# Mutating a minibinder against a Bcl-2 family protein

The target is a Bcl-2 homology region 1-3 domain-containing protein from Astrocoeniina.

Target sequence: MAGATAALNNEDHSLTPNTSEMSSCDKNIIEIARSLTLDYISYRLRSKLEQSKLQGLPRHFLIPPQSPTNVLTSTLRKLATDTEAKYPDLFESVCKKLDITPVSAYRTFVCVAQEIFQEETNWGRIVALYVFGGVVAHHFVETQRPEMVQKIVEWTVSFIARNLLTWIRENGGWDGFVAHFSDSSQSQTMWKSLFTVGSICAAGLTLLALNK

Starting binder: SKKIEKLAKKLLKKIKKRSSLSKIADVYDEFVALMEKEGEEEDDDAIIDVIEKAMDVLDDHDDDDDDDEDERIKKAALLYRLLVTVATKDLFN

A model of the two together, with the target as the first chain:
Amino acid sequence: MAGATAALNNEDHSLTPNTSEMSSCDKNIIEIARSLTLDYISYRLRSKLEQSKLQGLPRHFLIPPQSPTNVLTSTLRKLATDTEAKYPDLFESVCKKLDITPVSAYRTFVCVAQEIFQEETNWGRIVALYVFGGVVAHHFVETQRPEMVQKIVEWTVSFIARNLLTWIRENGGWDGFVAHFSDSSQSQTMWKSLFTVGSICAAGLTLLALNK
Amino acid sequence: SKKIEKLAKKLLKKIKKRSSLSKIADVYDEFVALMEKEGEEEDDDAIIDVIEKAMDVLDDHDDDDDDDEDERIKKAALLYRLLVTVATKDLFN
């Protein structure tokens, strides 16, 4: 019989072993995303729910580690709140049509998150992902399943890490988020100028200017 | 603007006739691309009207029962994407 077929013919391929360890930059992007996700969902829940309903949540949703928001957290809070307020109640109404239960929650969350980014990735669609996470978290508190809120936070961070990390890194990290939504074109112009100056200094290529 | 209105009516017809999910998604994608390209103001009301009517259709036909929960979830996710597109077009870059 033909036992010799052995499996031996492995492909020596790419040995690869290269671990896919994340860079320090990538770890920082994800850790900021985790802090930002916790901040926004906590903020939305505190803004939309009566105090008595908040008491069923873990403490880290009630008392963020830092009281004052930094520019990143205040920017997301404003953009997501303004986005949702453009069509009052409609985001919640569409969420109710998803008929999310604890059993279907993960599959439903991923399906919607994938749809948000189906055509392209941009900072506005990232804001929309946070709006969705907040609406779903609110839904679970209202349906007396506050234990799901931590899962929504984790699923949001995981989706960012698996699907958006490369894009966020290539677009300036979370500093790029703040710069993109800054109120002033003067700020964006100065930021671009600082990059240009930094490139010239780092490269040293200006020496071809006069002393070649 | 007449192209956008025509596409909105086409989308509503496909949703009301319970066309397959892939056909609805194709019309959705064409509609969103046209809106982003032309950037017309005030067409937001037409899109919101479509979203609201599509939600009513989903409610009315839960009883028919071919309860493919995955298909229902996908249809609602497409409505959410349309809402996101309208609500965040100021934020697109």

Every structure and effect described here comes from computational prediction rather than measurement.

## Y80->E

The binder's Y80, on helix 4, sits among target residues F91, V94, V112, I116 and F132 and hydrogen-bonds to the F132 backbone. True or false: Y80->E makes a weaker binder?

True: predicted binding is far weaker, and the starting design remains the incumbent. The mutant has no reliable bound position, probably because this greasy pocket cannot accommodate a charge in place of a ring.

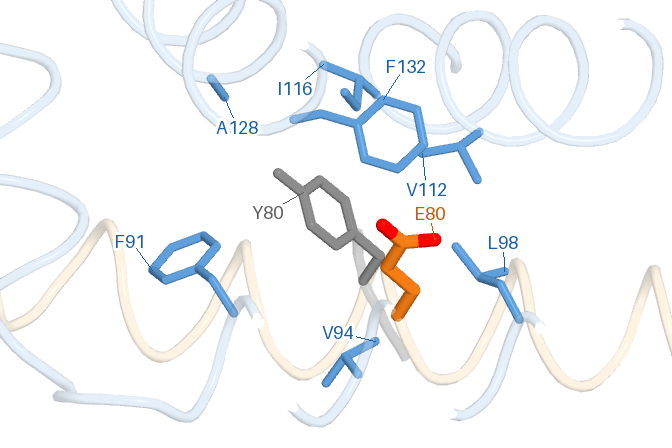
Y80->E overlaid on the earlier pose, with the old side chain gray, the new one orange, and target residues including F91, V112 and F132 blue. In every panel, a dashed line is a polar contact in that particular model; some don't hold up in repeat predictions, and the text doesn't count them.

## L91->Y

The binder's L91, at the end of helix 4, rests against target F181. Is L91->Y an improvement?

Yes, predicted binding improves, and this mutant becomes the incumbent. Tyrosine keeps that contact, reaches target L79 and G124, and hydrogen-bonds to T83 and the L79 backbone, while its own backbone bonds to H180. A ring with a polar tip seems to suit this partly polar site.

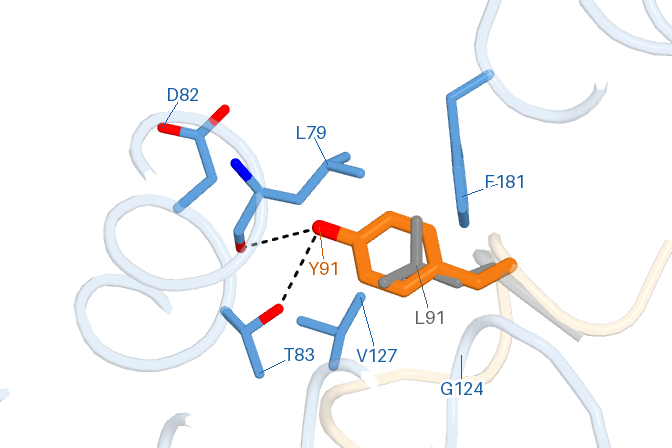
L91->Y beside target L79, T83, G124 and F181.

## D44->Y and R72->Y

On binder helix 3, D44 grazes target K86 and Y87; on helix 4, R72 forms a salt bridge with target D99. With tyrosine at both positions, does the mutant retain, exceed or fall short of the incumbent's binding?

It is predicted to fall short. Y44 finds no lasting partner, while Y72 lies against target K97 and bonds to its backbone. Binder K74 also meets target C111. The lost salt bridge may be the cost, but neither mutation is tested alone.

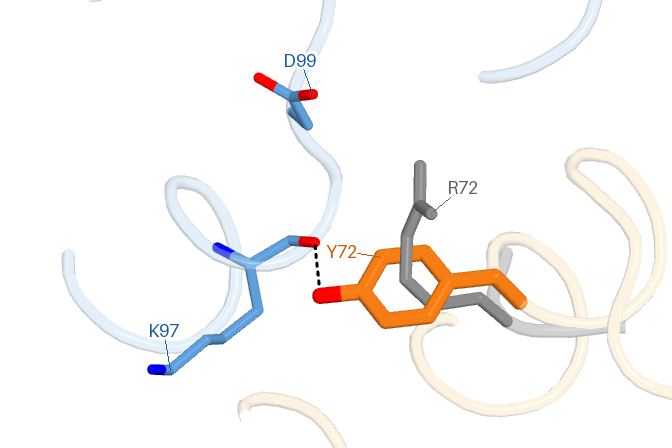
R72->Y beside target K97 and D99.

## Y28->M

The binder's Y28, on helix 2, only brushes target E119. Is Y28->M a gain-of-affinity mutation?

No, computed affinity is about the same, so Y28 stays. Methionine makes no stable target contact. Binder K74 and A77 gain contact with target C111, while binder R81 nears the like-charged target R125. The ring apparently adds little to the interface.

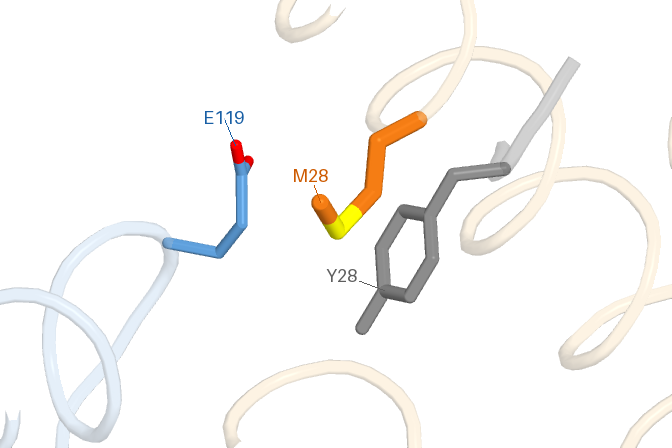
Y28->M near target E119.

## L78->Q

The binder's L78, on helix 4, just reaches target E115. Could L78->Q cost some grip?

No, the modelled grip tightens, giving a new incumbent. Glutamine still only grazes E115. Elsewhere, binder L58, A77 and Y80 pick up target K97, C111 and C95 respectively, and binder D29 no longer sits near the like-charged target E119. A polar residue may suit this charged edge, but the benefit looks indirect.

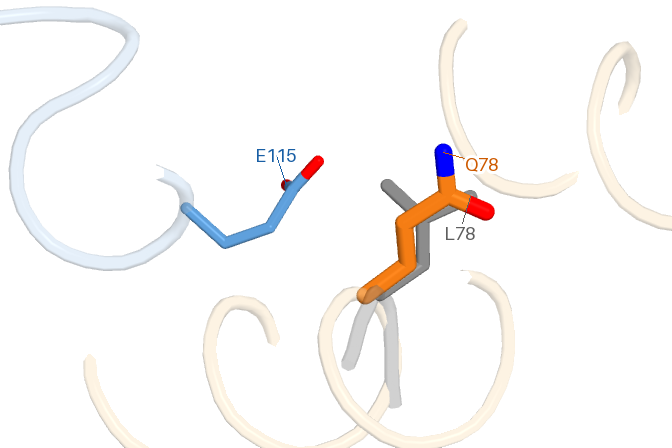
L78->Q beside target E115.

## V84->A

The binder's V84, on helix 4, presses against target A128. True or false: V84->A weakens binding?

False; predicted binding hardly shifts, and the incumbent stands. Alanine only skims target F91 and A128, but binder Y80 now packs against A128, and binder Q78 against target E115. These neighbours may make up for the lost bulk.

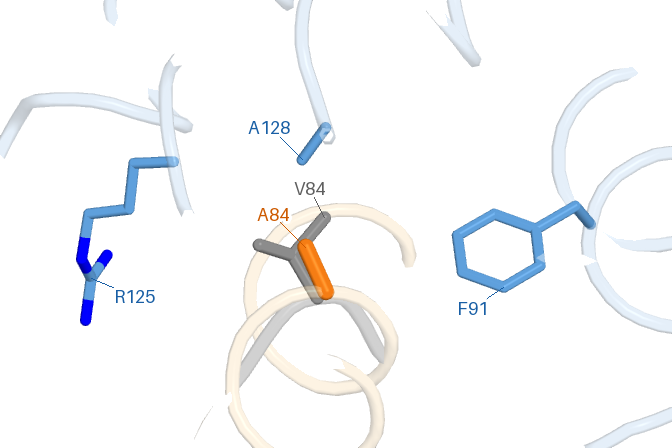
V84->A near target F91, R125 and A128.

## E52->Y

The binder's E52, on helix 3, has no regular partner on the target. Does E52->Y improve binding?

No, it is predicted to be neither better nor worse, and is not kept. Tyrosine reaches target L90 and the binder shifts position, so an added contact need not mean a net gain.

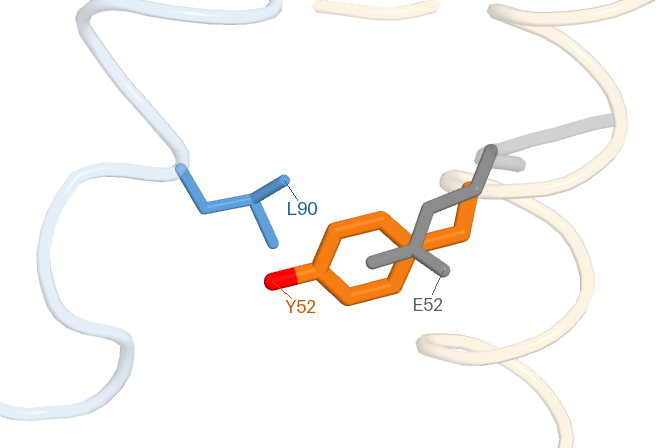
E52->Y beside target L90, with the old binder overlaid on the new pose.

## E36->A

The binder's E36, on helix 2, lies near another negative charge, target E119. Does E36->A match, exceed or fall short of the incumbent?

It roughly matches it in computed binding and is set aside. Alanine only brushes E119, and removing the repulsion is apparently not enough to help.

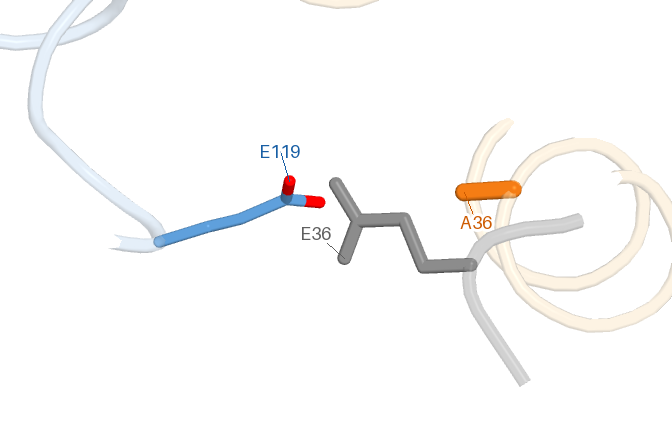
E36->A near target E119, with the old binder overlaid on the new pose.

## Y80->K

The binder's Y80 now fills a pocket of target F91, V94, C95, V112, I116 and F132, bonding to the backbones of A128 and F132. Does Y80->K gain affinity?

No, predicted affinity drops sharply, and no convincing complex emerges. As with glutamate, the likely problem is trading a well-fitted ring for a buried charge, whatever its sign.

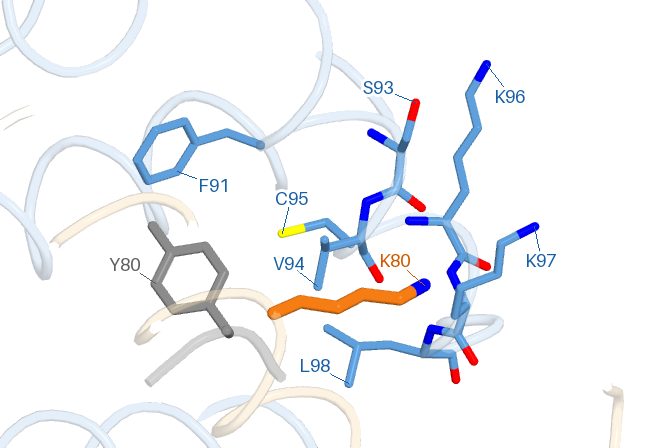
Y80->K overlaid on the earlier pose, near target F91, V94, C95 and L98.

## I51->A

The binder's I51, on helix 3, makes only glancing contact with target V94. Could I51->A loosen the grip?

Yes, the predicted grip is far looser, with no dependable placement on the target. So small a contact does not explain this. Isoleucine may instead brace the binder's own helices.

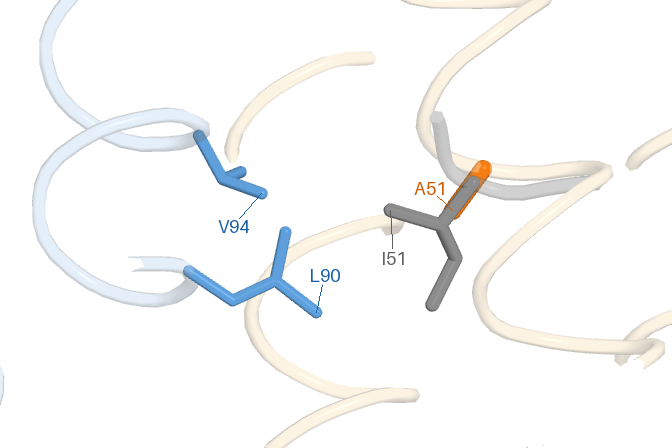
I51->A overlaid on the earlier pose, near target L90 and V94.

## V84->S

The binder's V84 still rests on target A128. True or false: V84->S gives a weaker binder?

False; expected binding is little changed, so valine stays. Serine lightly touches target F91 and A128. Binder Q78 and Y80 gain the same contacts as with alanine, though binder T85 loses a hydrogen bond to target R125. A small side chain seems acceptable here even when polar.

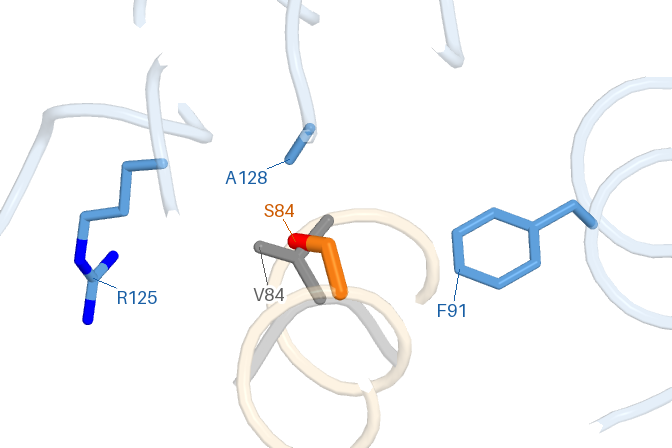
V84->S near target F91, R125 and A128.

## A33->K and Y80->F

The binder's A33, on helix 2, has no lasting target contact, while its Y80 fills the pocket and bonds to the backbones of target A128 and F132. Do A33->K and Y80->F together improve binding?

No, the prediction is a regression. K33 finds no partner. F80 keeps most of the packing but loses target C95 and both hydrogen bonds. The missing hydroxyl is a plausible cause, though either mutation could be responsible.

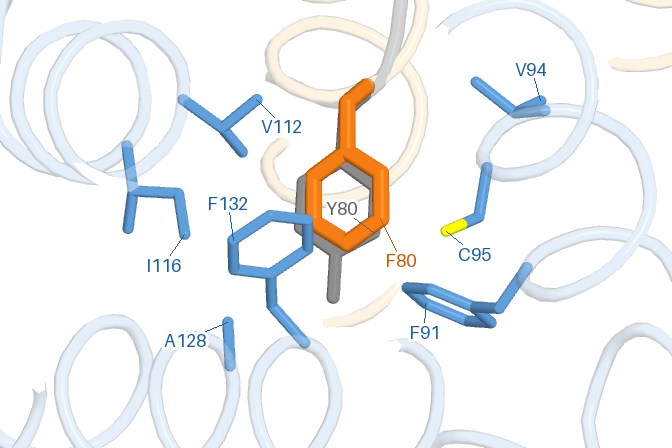
Y80->F among target F91, C95, A128 and F132.

## A76->L

The binder's A76, on helix 4, lies against target K97 and L98. Does A76->L retain, beat or trail the incumbent's binding?

It is computed to retain it, and the incumbent is unchanged. Leucine touches the same residues. Binder D56 gains a salt bridge to target K97, but binder L58, E69 and Y80 lose their links to target K97, R107 and C95 respectively. Gains and losses may cancel.

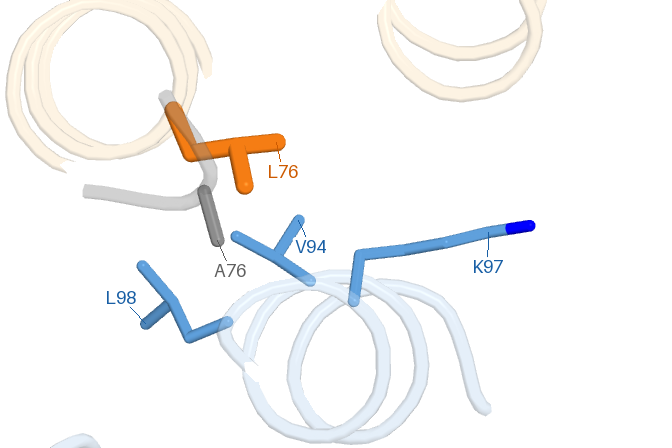
A76->L beside target V94, K97 and L98.

## V84->W

The binder's V84 sits directly against target A128. Does V84->W raise affinity?

No, modelled affinity falls steeply, and the mutant cannot be placed with confidence. Since alanine and serine are tolerated, tryptophan is probably too large for the space.

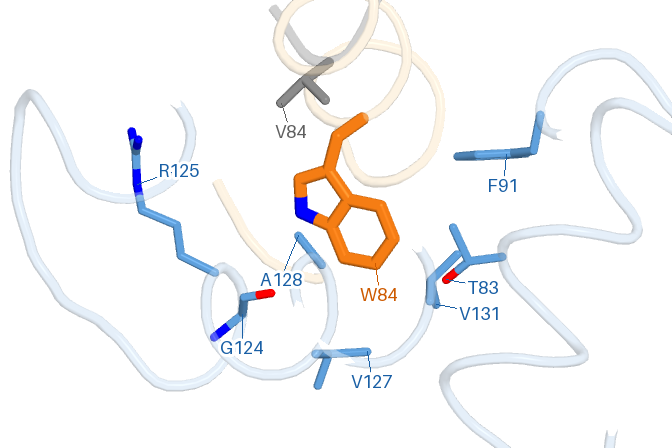
V84->W overlaid on the earlier pose, among target F91, G124, R125 and A128.

## E36->T and V84->A

The binder's E36 lies near the like-charged target E119, and its V84 touches target A128. Could E36->T with V84->A cost some grip?

No, the predicted grip tightens, and this mutant becomes the incumbent. T36 has no persistent target contact, and A84 grazes target F91 and A128. Binder Q78, Y80 and R81 gain packing against target E115, A128 and I116 respectively.

V84->A alone is neutral, so threonine seems to contribute, by itself or through the pairing. Charge removal is an incomplete explanation, because E36->A is also neutral.

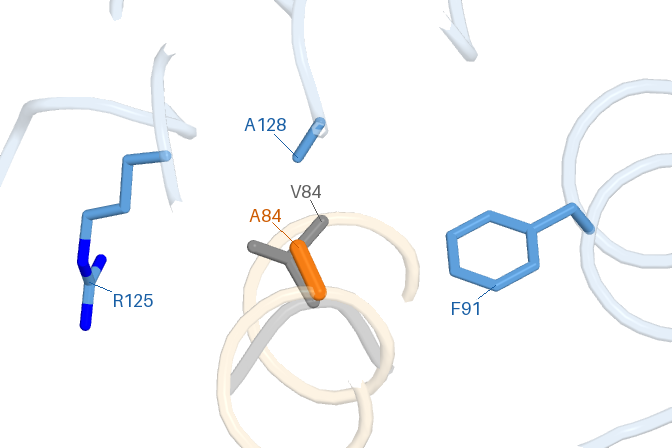
V84->A beside target F91, R125 and A128.

## A33->K

The binder's A33 still has no steady partner on the target. True or false: A33->K alone weakens binding?

True, predicted binding weakens. Lysine has no steady partner either, so the contacts offer no explanation. This mutation may therefore account for some or all of the earlier loss alongside Y80->F.

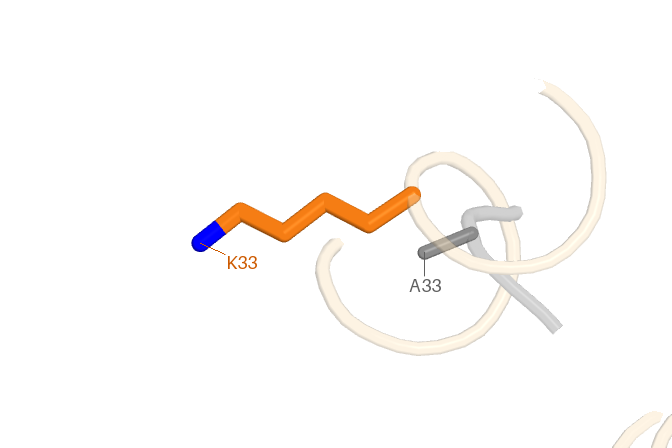
A33->K with the old binder overlaid on the new pose and no target residue close enough to draw.

## I73->E

The binder's I73, on helix 4, covers target T108 and C111. Is I73->E an improvement?

No, computed binding regresses. Glutamate keeps both contacts and hydrogen-bonds to T108, but binder E69, A77 and Q78 lose their links to target R107, C111 and E115 respectively. Binder D62 also nears the like-charged target D99. A charge on this largely nonpolar patch probably unsettles the helix's fit.

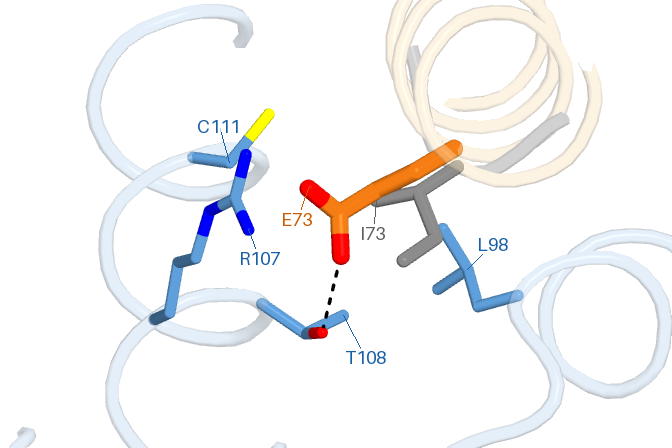
I73->E near target L98, R107, T108 and C111, with the old binder overlaid on the new pose.

## M55->L and Y80->F

The binder's M55, on helix 3, lies across target S93, V94 and K97, while its Y80 bonds to the backbones of target A128 and F132. With M55->L and Y80->F, does binding hold, rise or fall short?

It is predicted to fall short. L55 keeps the same partners, but F80 loses both hydrogen bonds and its packing against A128. Binder R72 also loses contact with target K97, and binder A87 its backbone bond to target K86. The missing hydroxyl is again suspect, although Y80->F is never tested alone.

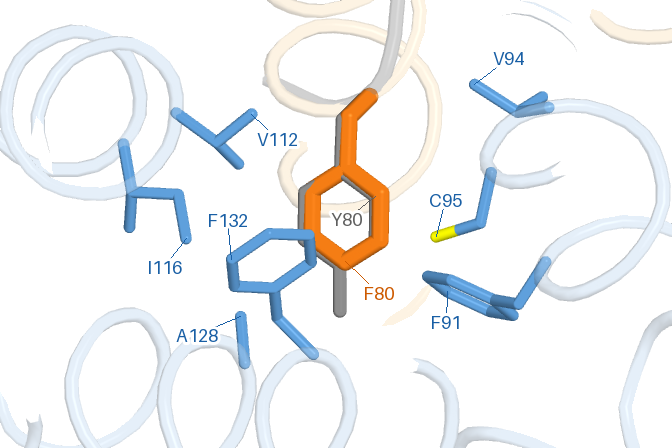
Y80->F among target V94, V112, A128 and F132.

## What the target wants

The best design carries E36->T, L78->Q, V84->A and L91->Y. Its interface is confidently modelled, and it is predicted to bind far better than the start.

Final binder: SKKIEKLAKKLLKKIKKRSSLSKIADVYDEFVALMTKEGEEEDDDAIIDVIEKAMDVLDDHDDDDDDDEDERIKKAAQLYRLLATVATKDYFN

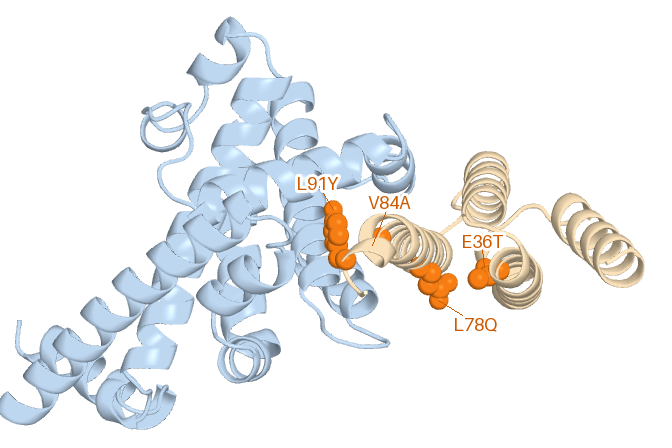
The final complex, with the target pale blue, the binder pale orange and the mutated side chains as orange spheres.

The predictions favor an interface carried by binder helix 4, with tyrosines that both pack and hydrogen-bond: Y80 in the pocket around target F91 and F132, and Y91 beside target L79, T83 and F181. Along that helix, they favor a small residue at 84, nonpolar isoleucine over glutamate at 73, and polar glutamine over leucine at 78. Salt bridges line the edges, joining binder E69 and D70 to target R107, binder R72 to target D99, binder R81 to target E115 and E119, and binder D90 to target K86.

On the binder's other helices, the predictions favor keeping I51 and using threonine at 36, at least alongside A84. They argue against a charge at 80, a bulky ring at 84 and lysine at 33, and more tentatively against removing the Y80 hydroxyl.